# A nanobody interface on a Prevotella DUF4248 protein

The site on this DUF4248 domain-containing protein, from an unclassified Prevotella, posed a problem of mixed chemistry. Leucine, methionine and prolines lay beside glutamate, glutamine and arginines, so a binder had to cover nonpolar surface without leaving polar groups unpartnered. All structures and binding effects here were computed from modelled interfaces, and none was measured.

Target sequence: MFITNHYDQNTNQSSAIGRMELAQSYFPFLLPRSAWQKFKRLLRENPDLSGFAKQRRRTFLPSEVDTIYHHLGRP

Starting nanobody: QLQLVESGGGLVQAGGSLRLSCTASGSASTMGWFRQGPGKEREFVAVILWTSGNPYYVDSVKGRFTISRDNAKNTLYLQMNSLKSEDTAVYYCAATSRSDDMYYYWGKGTRVTVSS

In silico complex, binder last:
């Protein structure tokens, strides 16, 4: 039996956020690369978040964003 | 390659209003406005983030300027009310592309002059 998951229009709640966009939410006045570099430094300098500064993925999952908000505050 | 074309600039009396438009020729992600006043560096004015749709503004324009976006028309707007002489600048549309979000692409700018 096949379970089709194509065309599921109710998955709009599972979106990851790009690391540049998350960085820009904290530093909207900076250019995208500059916002990311500054945000990456904040992540690296917080022991609970340093893994996010090292990750190779260019997006954050909702649970990862919640963790970041918990430690840095919401932007 | 993403191209951006601004329009809507002009000469306006202090206290007046203008609406700037910016049409993108491709799939834009985050879009925003920057400006460069005479003898000044280019500065941030406003941005709409792509995923959230949330706007952000520099403090000096909060309550006076409204950024908005029509995704169907690939067009970004800046409604500027209660204009002041210090708002005189060339206004630049900026956007990231869906395929390359590390850099803004820039329009050529539209000039806004606010006379007293």
């Amino acid at each position: 039996m096949f379970i089709t998951n194509h065309y599921d229009q109710n998955t709009n709640q599972s979106s990851a956020i790009g690391r540049m966009e998350l960085a820009q939410s904290y530093f909207p006045f900076l250019l995208p690369r500059s916002a990311w570099q500054k945000f990456k430094r904040l992540l690296r300098e917080n022991p609970d978040l340093s893994g996010f500064a090292k990750q190779r993925r260019r997006t954050f999952l909702p649970s990862e964003v919640d963790t970041i908000y918990h430690h840095l505050g919401r932007p | 390659q993403l191209q951006l074309v601004e329009s809507g600039g002009g000469l306006v009396q202090a206290g007046g209003s203008l609406r700037l438009s910016c049409t993108a020729s491709g799939s834009a992600s985050t879009m925003g406005w920057f400006r460069q006043g005479p003898g000044k560096e280019r500065e941030f004015v406003a941005v709409i983030l792509w995923t959230s749709g949330n706007p952000y503004y520099v403090d000096s324009v909060k309550g006076r300027f409204t950024i908005s976006r029509d995704n169907a028309k690939n067009t970004l707007y800046l409604q500027m009310n209660s204009l002041k002489s210090e708002d005189t600048a060339v206004y630049y549309c900026a956007a990231t592309s869906r395929s390359d979000d590390m850099y803004y692409y820039w329009g050529k700018g539209t000039r806004v002059t606010v006379s007293s």

Numbering runs sequentially along each chain, with no antibody scheme. In the starting model, binder F34, F44, Y56 and W106 covered the target loop bearing P28, F29 and L31. The binder's second hypervariable loop, CDR2, met the target helix carrying E21, Q24 and S25, while CDR3 reached target M20, Q24 and L31 through R33. Each trial was made on the best design so far.

## The binder loops across the target helices

Our model estimated that the first trial, T30H+S52H, diminished binding. Binder T30 in CDR1 had grazed target E21 and Q24, and binder S52 in CDR2 had grazed E21. The variant could not be docked reliably. Imidazole rings may have been awkward replacements for small hydroxyl side chains, but neither mutation was tested alone.

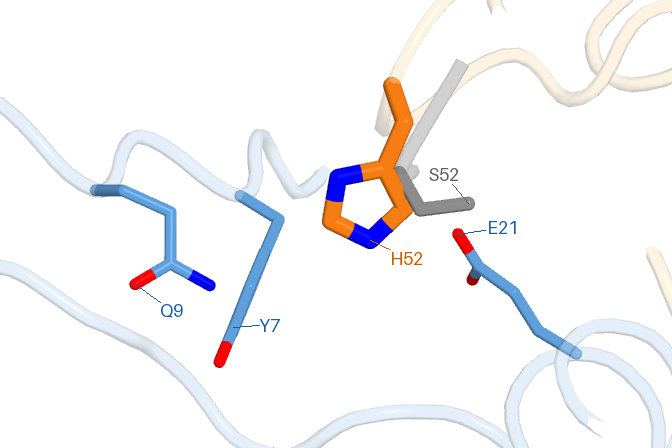
S52H near target Y7, Q9 and E21, with the old side chain gray, the new one orange and target residues blue. Throughout, dashed lines are the polar contacts of just the one model drawn; a bond that most other predictions lack is treated as absent in the text.

For Y103W, predicted binding was lower. Binder Y103 in CDR3 had made only glancing contact with target P32. An indole offers more surface to bury but needs more room, and with no dependable placement of the variant, crowding remained a guess.

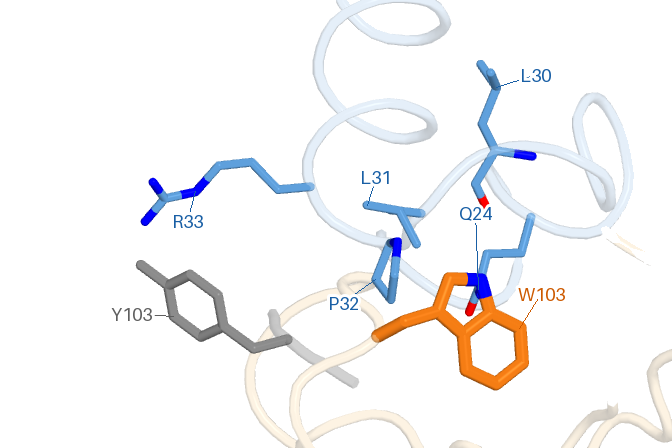
Y103W overlaid on the earlier pose, near target L31, P32 and R33.

Once L49H+T51Y was introduced, the modelled interaction weakened. Binder L49 had rested against target E21, Q24 and S25, while binder T51 hydrogen-bonded to E21 through both backbone and side chain. The variant's position was uncertain, but tyrosine probably held its hydroxyl too far out to replace threonine's.

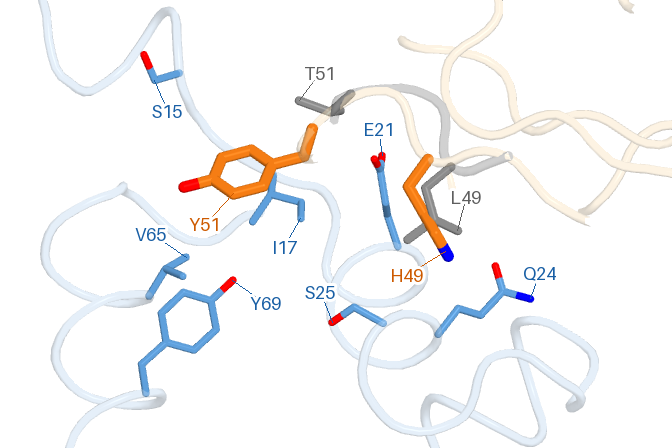
L49H+T51Y with target I17, E21, Q24 and S25.

M102F reduced binding, by our model's estimate. Binder M102 had lain against target M20 and R33, its main chain hydrogen-bonded to that of R33. No convincing complex emerged with phenylalanine, perhaps because a rigid ring could not follow the surface as flexible methionine did.

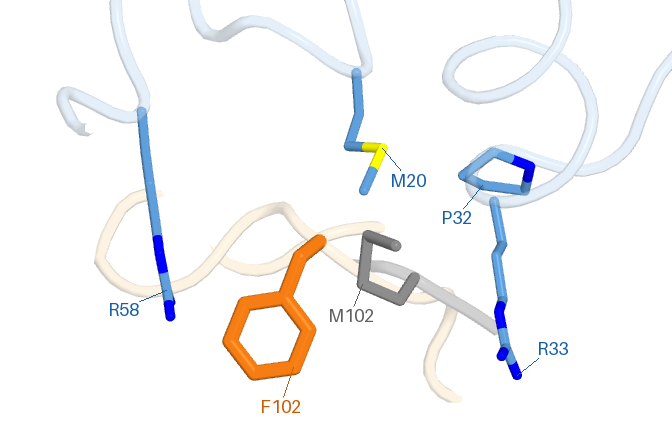
M102F among target M20, P32, R33 and R58.

For Y103L+Y104F, computed binding fell. Binder Y103 had been peripheral, but its neighbour Y104 had covered target L31 and P32 and hydrogen-bonded to target Q24. The pair removed a ring at one position and a hydroxyl at the other, and the model could not settle on an orientation.

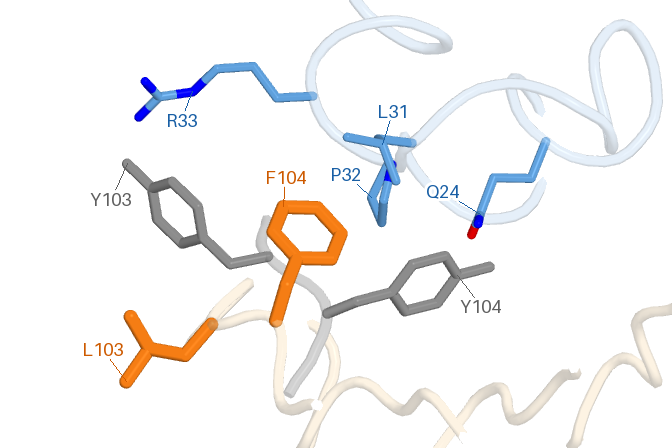
Y103L+Y104F superposed on the earlier pose, beside target Q24, L31, P32 and R33.

With M102E+Y104F in place, the predicted interaction weakened. Besides deleting the same hydroxyl, this put a carboxylate where the binder's methionine had met target M20 and R33. The geometry was unresolved, but any attraction to the arginine apparently failed to offset the lost hydroxyl and the likely cost of burying a charge.

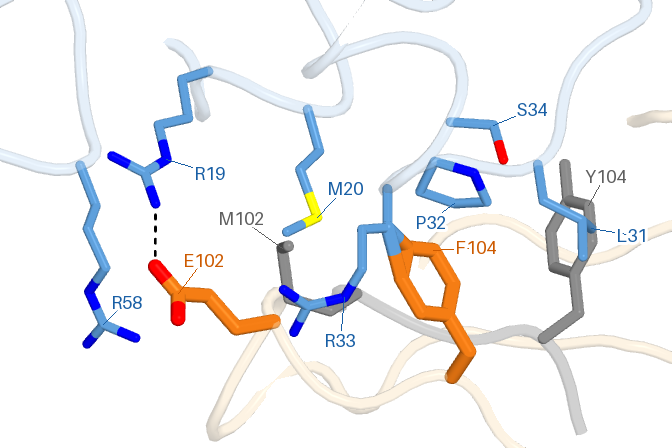
M102E+Y104F near target M20, L31, P32, R33 and R58.

Our model estimated that T30A+T51S lessened binding, and it gave no trustworthy arrangement. Serine could in principle keep binder T51's hydrogen bonding to target E21, but it lacks the methyl that adds contact and helps orient the hydroxyl. Trimming binder T30, at the edge of target E21 and Q24, could equally have mattered.

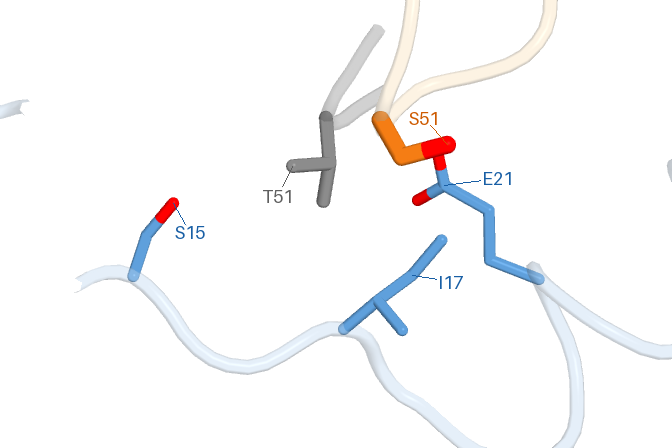
T51S overlaid on the earlier pose, with target S15, I17 and E21.

For Y104F alone, predicted binding was lower. Phenylalanine retained the ring that had covered target L31 and P32 and lost only the hydroxyl. Although the variant could not be placed with certainty, so small a change pointed to the hydrogen bond with target Q24 as a real contributor.

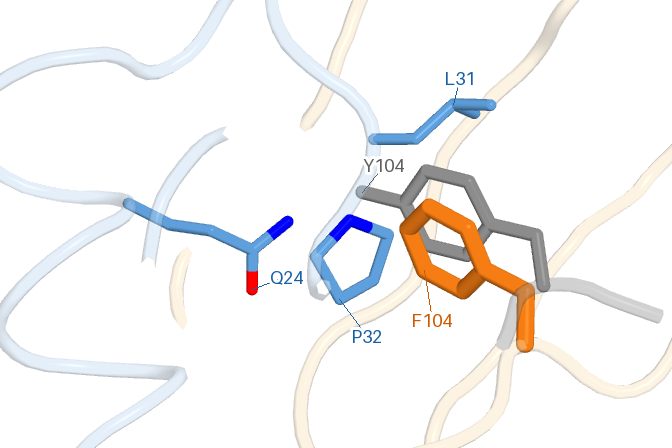
Y104F beside target Q24, L31 and P32.

Once L49R+W50K was introduced, the computed interaction weakened. Binder L49 had leaned on the target helix, and binder W50 had just brushed target E21. Positive charges might seem suited to that glutamate, but no well-defined complex formed, and losing leucine's compact surface may have outweighed any attraction. The starting nanobody remained the best design so far.

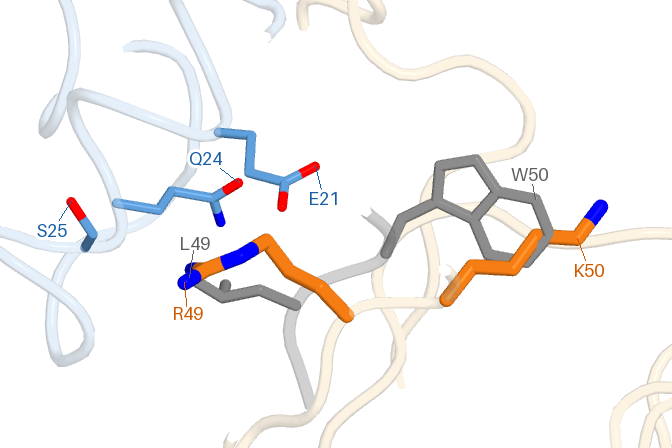
L49R+W50K superposed on the earlier pose, near target E21, Q24 and S25.

## CDR3 and the neighbouring CDR1

Our model estimated that S99D boosted binding greatly, and it was carried forward. Neither serine nor aspartate at this CDR3 position held a persistent target contact, but the binder shifted on the target. The aspartate may have altered the loop's shape or complemented the target's positive charge from a distance; direct contacts did not explain the gain.

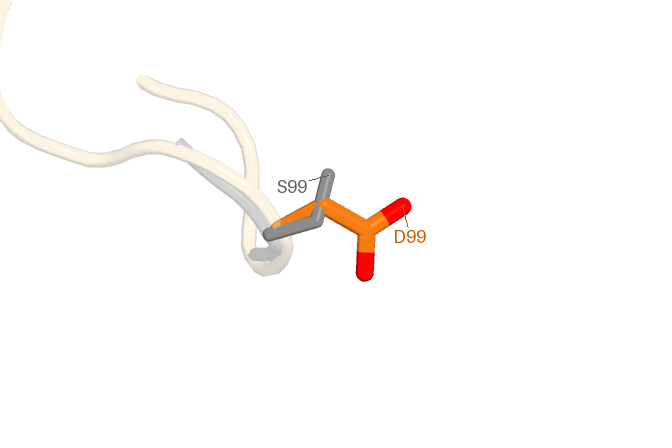
S99D with the old binder overlaid on the new pose and no target residue near enough to draw.

For T30P+Y103R, predicted binding was far lower than with S99D alone. Binder T30 had only skimmed target E21 and Q24, as binder Y103 had target P32, and the variant found no reliable position. Proline may have distorted CDR1, or the new arginine may have been repelled by target R33.

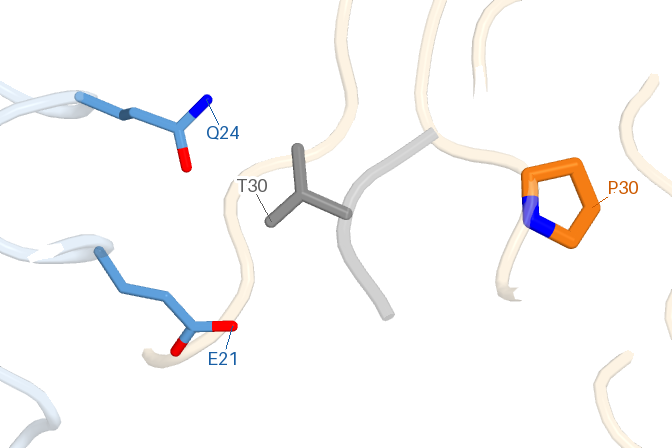
T30P overlaid on the earlier pose, beside target E21 and Q24.

Once Y104I was introduced, the modelled interaction weakened sharply, leaving the docking uncertain. Isoleucine is hydrophobic, but it cannot supply the tyrosine's hydrogen bond to target Q24. Its short, branched shape was probably also a poor substitute for a flat ring over target L31 and P32.

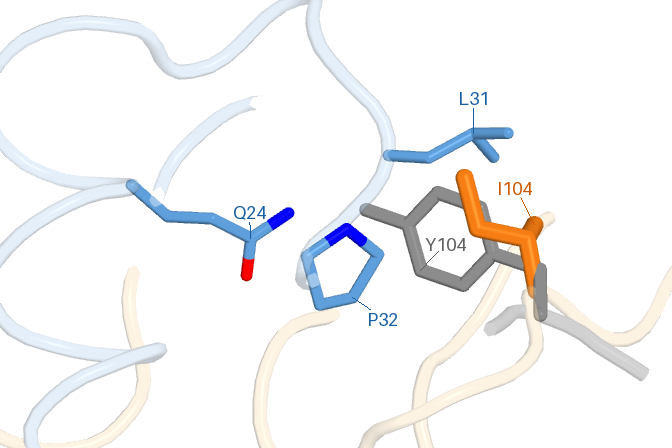
Y104I with target Q24, L31 and P32.

By our model's estimate, A28V left binding about the same. Neither side chain at this CDR1 position engaged the target consistently. Elsewhere, binder T30 gained a hydrogen bond and close contact with target Q24, and binder V47 met target P28. These additions brought no clear benefit, and the mutation was not kept.

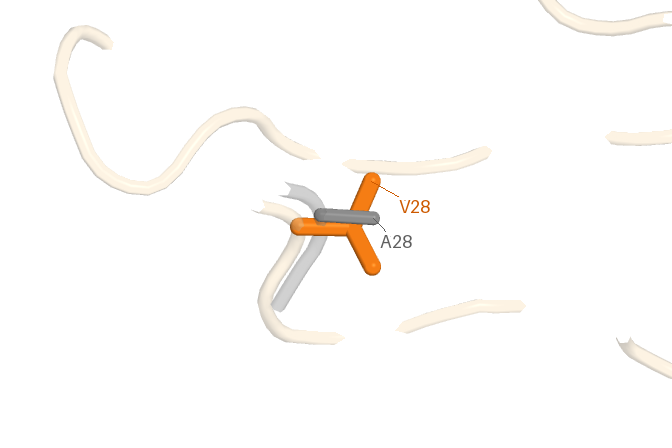
A28V with the old binder superposed on the new pose and no target residue in drawing range.

For A28V+Y104V, computed binding was much lower, with no secure placement. Since A28V alone had been about neutral, the loss most likely came from binder position 104. Like isoleucine, valine offered neither a hydroxyl for target Q24 nor a ring for target L31 and P32.

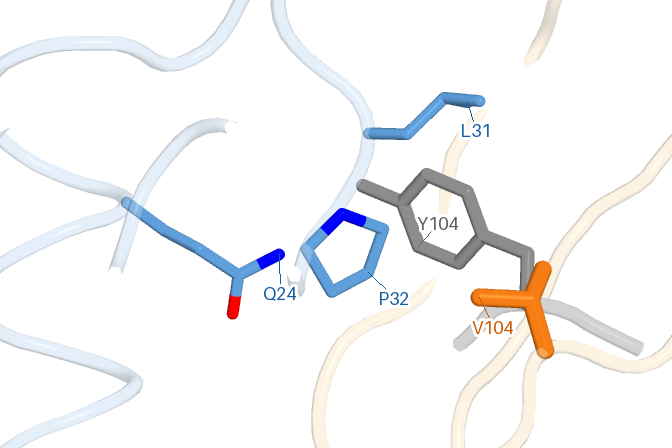
Y104V overlaid on the earlier pose, near target Q24, L31 and P32.

With T96Y in place, the predicted interaction weakened greatly. In the best design so far, binder T96 sat at the base of CDR3 against target P32, which binder Y104 also touched. The model could not seat the variant convincingly, plausibly because there was no room for another ring.

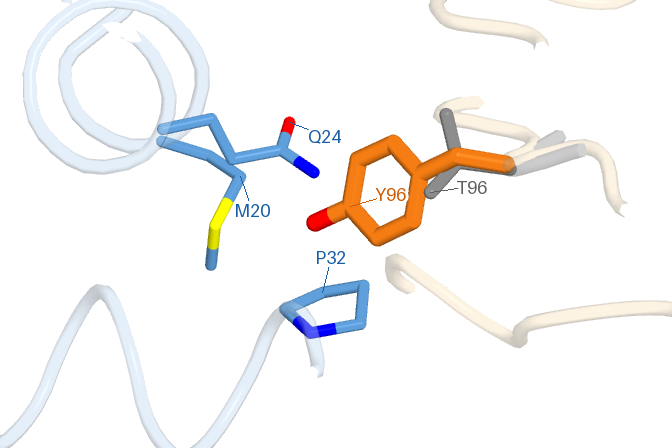
T96Y superposed on the earlier pose, with target M20, Q24 and P32.

## CDR2 and the rim of the interface

Our model estimated that P55T+R98V improved binding, and both mutations joined S99D in the best design so far. Binder position 55 had no lasting target contact before or after, while valine gave up binder R98's contact with target F2. The contacts therefore did not explain the gain. Freeing the backbone from proline or removing a positive charge near a basic target might have helped, but the two were never separated.

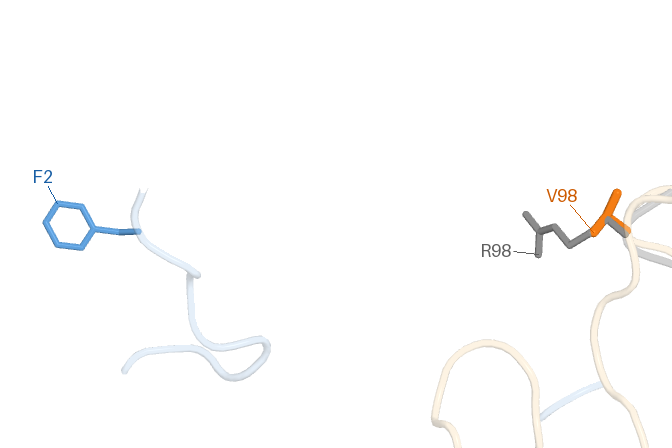
R98V shown with target F2.

For S52R, predicted binding was lower. By now binder S52 hydrogen-bonded to target E21 through both backbone and hydroxyl. Arginine kept the backbone bond, lay against target I17, and hydrogen-bonded to target Y69 and the main chain of target S15. The binder shifted, bringing its T30 onto target Q24 and its V47 onto target P28. The added contacts apparently did not repay the lost hydroxyl bond or the cost of ordering a long side chain.

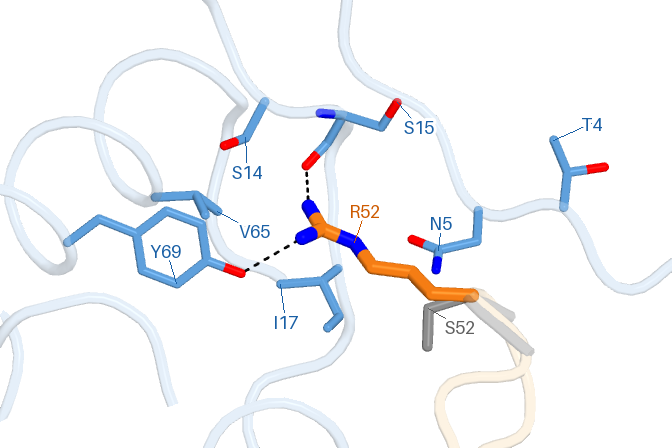
S52R among target S15, I17, V65 and Y69.

Once L49V+S52V was introduced, the computed interaction weakened severely. Binder L49 had reached target E21 and S25, which a shorter valine might not, and valine at binder position 52 had no hydroxyl for E21. The variant's orientation was undetermined, and either mutation could have been responsible.

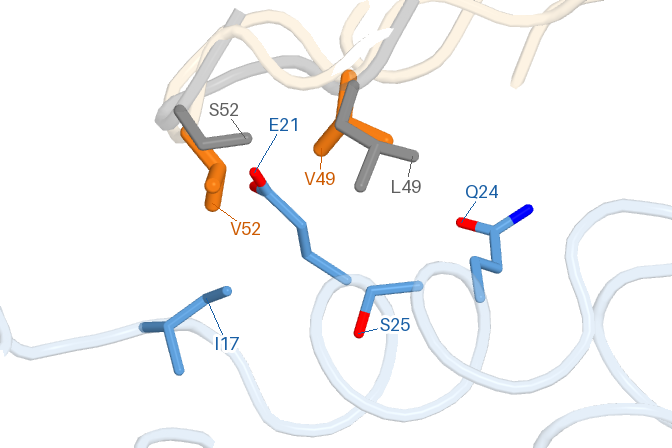
L49V+S52V overlaid on the earlier pose, near target I17, E21, Q24 and S25.

Our model estimated that Y56R diminished binding greatly. Binder Y56 had rested on target S25 and P28. Arginine kept P28 and hydrogen-bonded to the backbone of target P75, but lost S25. Binder L49, W50 and T51 gained contacts with target Q24, E21 and I17, respectively, while binder S52 lost a hydrogen bond to E21 and binder M102 parted from target W36. The ring thus seemed to help align distant parts of the interface.

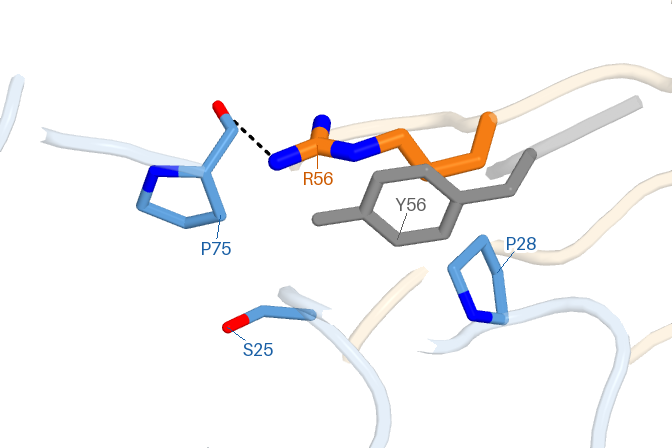
Y56R beside target S25, P28 and P75.

## The interface as a whole

The best design overall carried P55T+R98V+S99D. It was predicted to bind far better than the start, with moderate confidence in the modelled interface.

Final nanobody: QLQLVESGGGLVQAGGSLRLSCTASGSASTMGWFRQGPGKEREFVAVILWTSGNTYYVDSVKGRFTISRDNAKNTLYLQMNSLKSEDTAVYYCAATSVDDDMYYYWGKGTRVTVSS

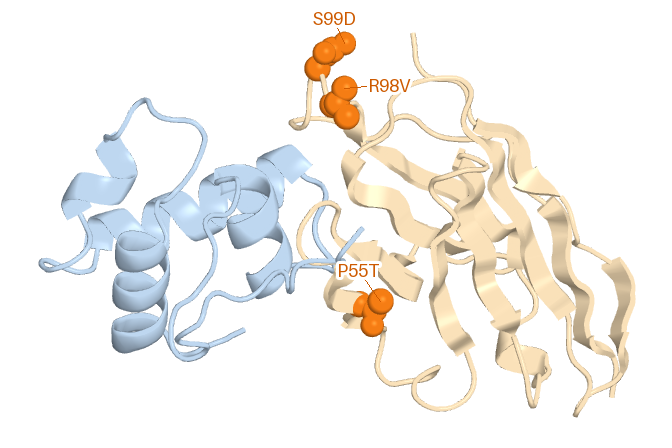
The final complex, with the target pale blue, the binder pale orange and side chains that differ from the start as orange spheres.

The predictions favored a binder with aromatic cover for the target's P28, F29 and L31, supplied by binder Y56 and the untested F34, F44 and W106. At target E21 they favored small hydroxyl residues, binder T51 and S52, with L49 alongside, although positions 49 and 51 were only changed together with others. In CDR3 they favored compact T96 against target P32 and flexible M102 against target M20, R33 and W36. Binder Y103 also met R33, and the untested binder D101 formed a salt bridge with target R58. The best-supported preference was tyrosine at binder position 104, with its ring on target L31 and P32 and its hydroxyl on target Q24.

The changes to avoid, on these predictions, were added bulk at binder positions 96, 102 and 103, arginine at 52 or 56, and loss of the hydroxyl or ring at 104. Extra contacts alone were a poor guide. The predictions favored keeping the contacting side chains and adjusting the loop positions around them, here with mutations that also made CDR3 more negative.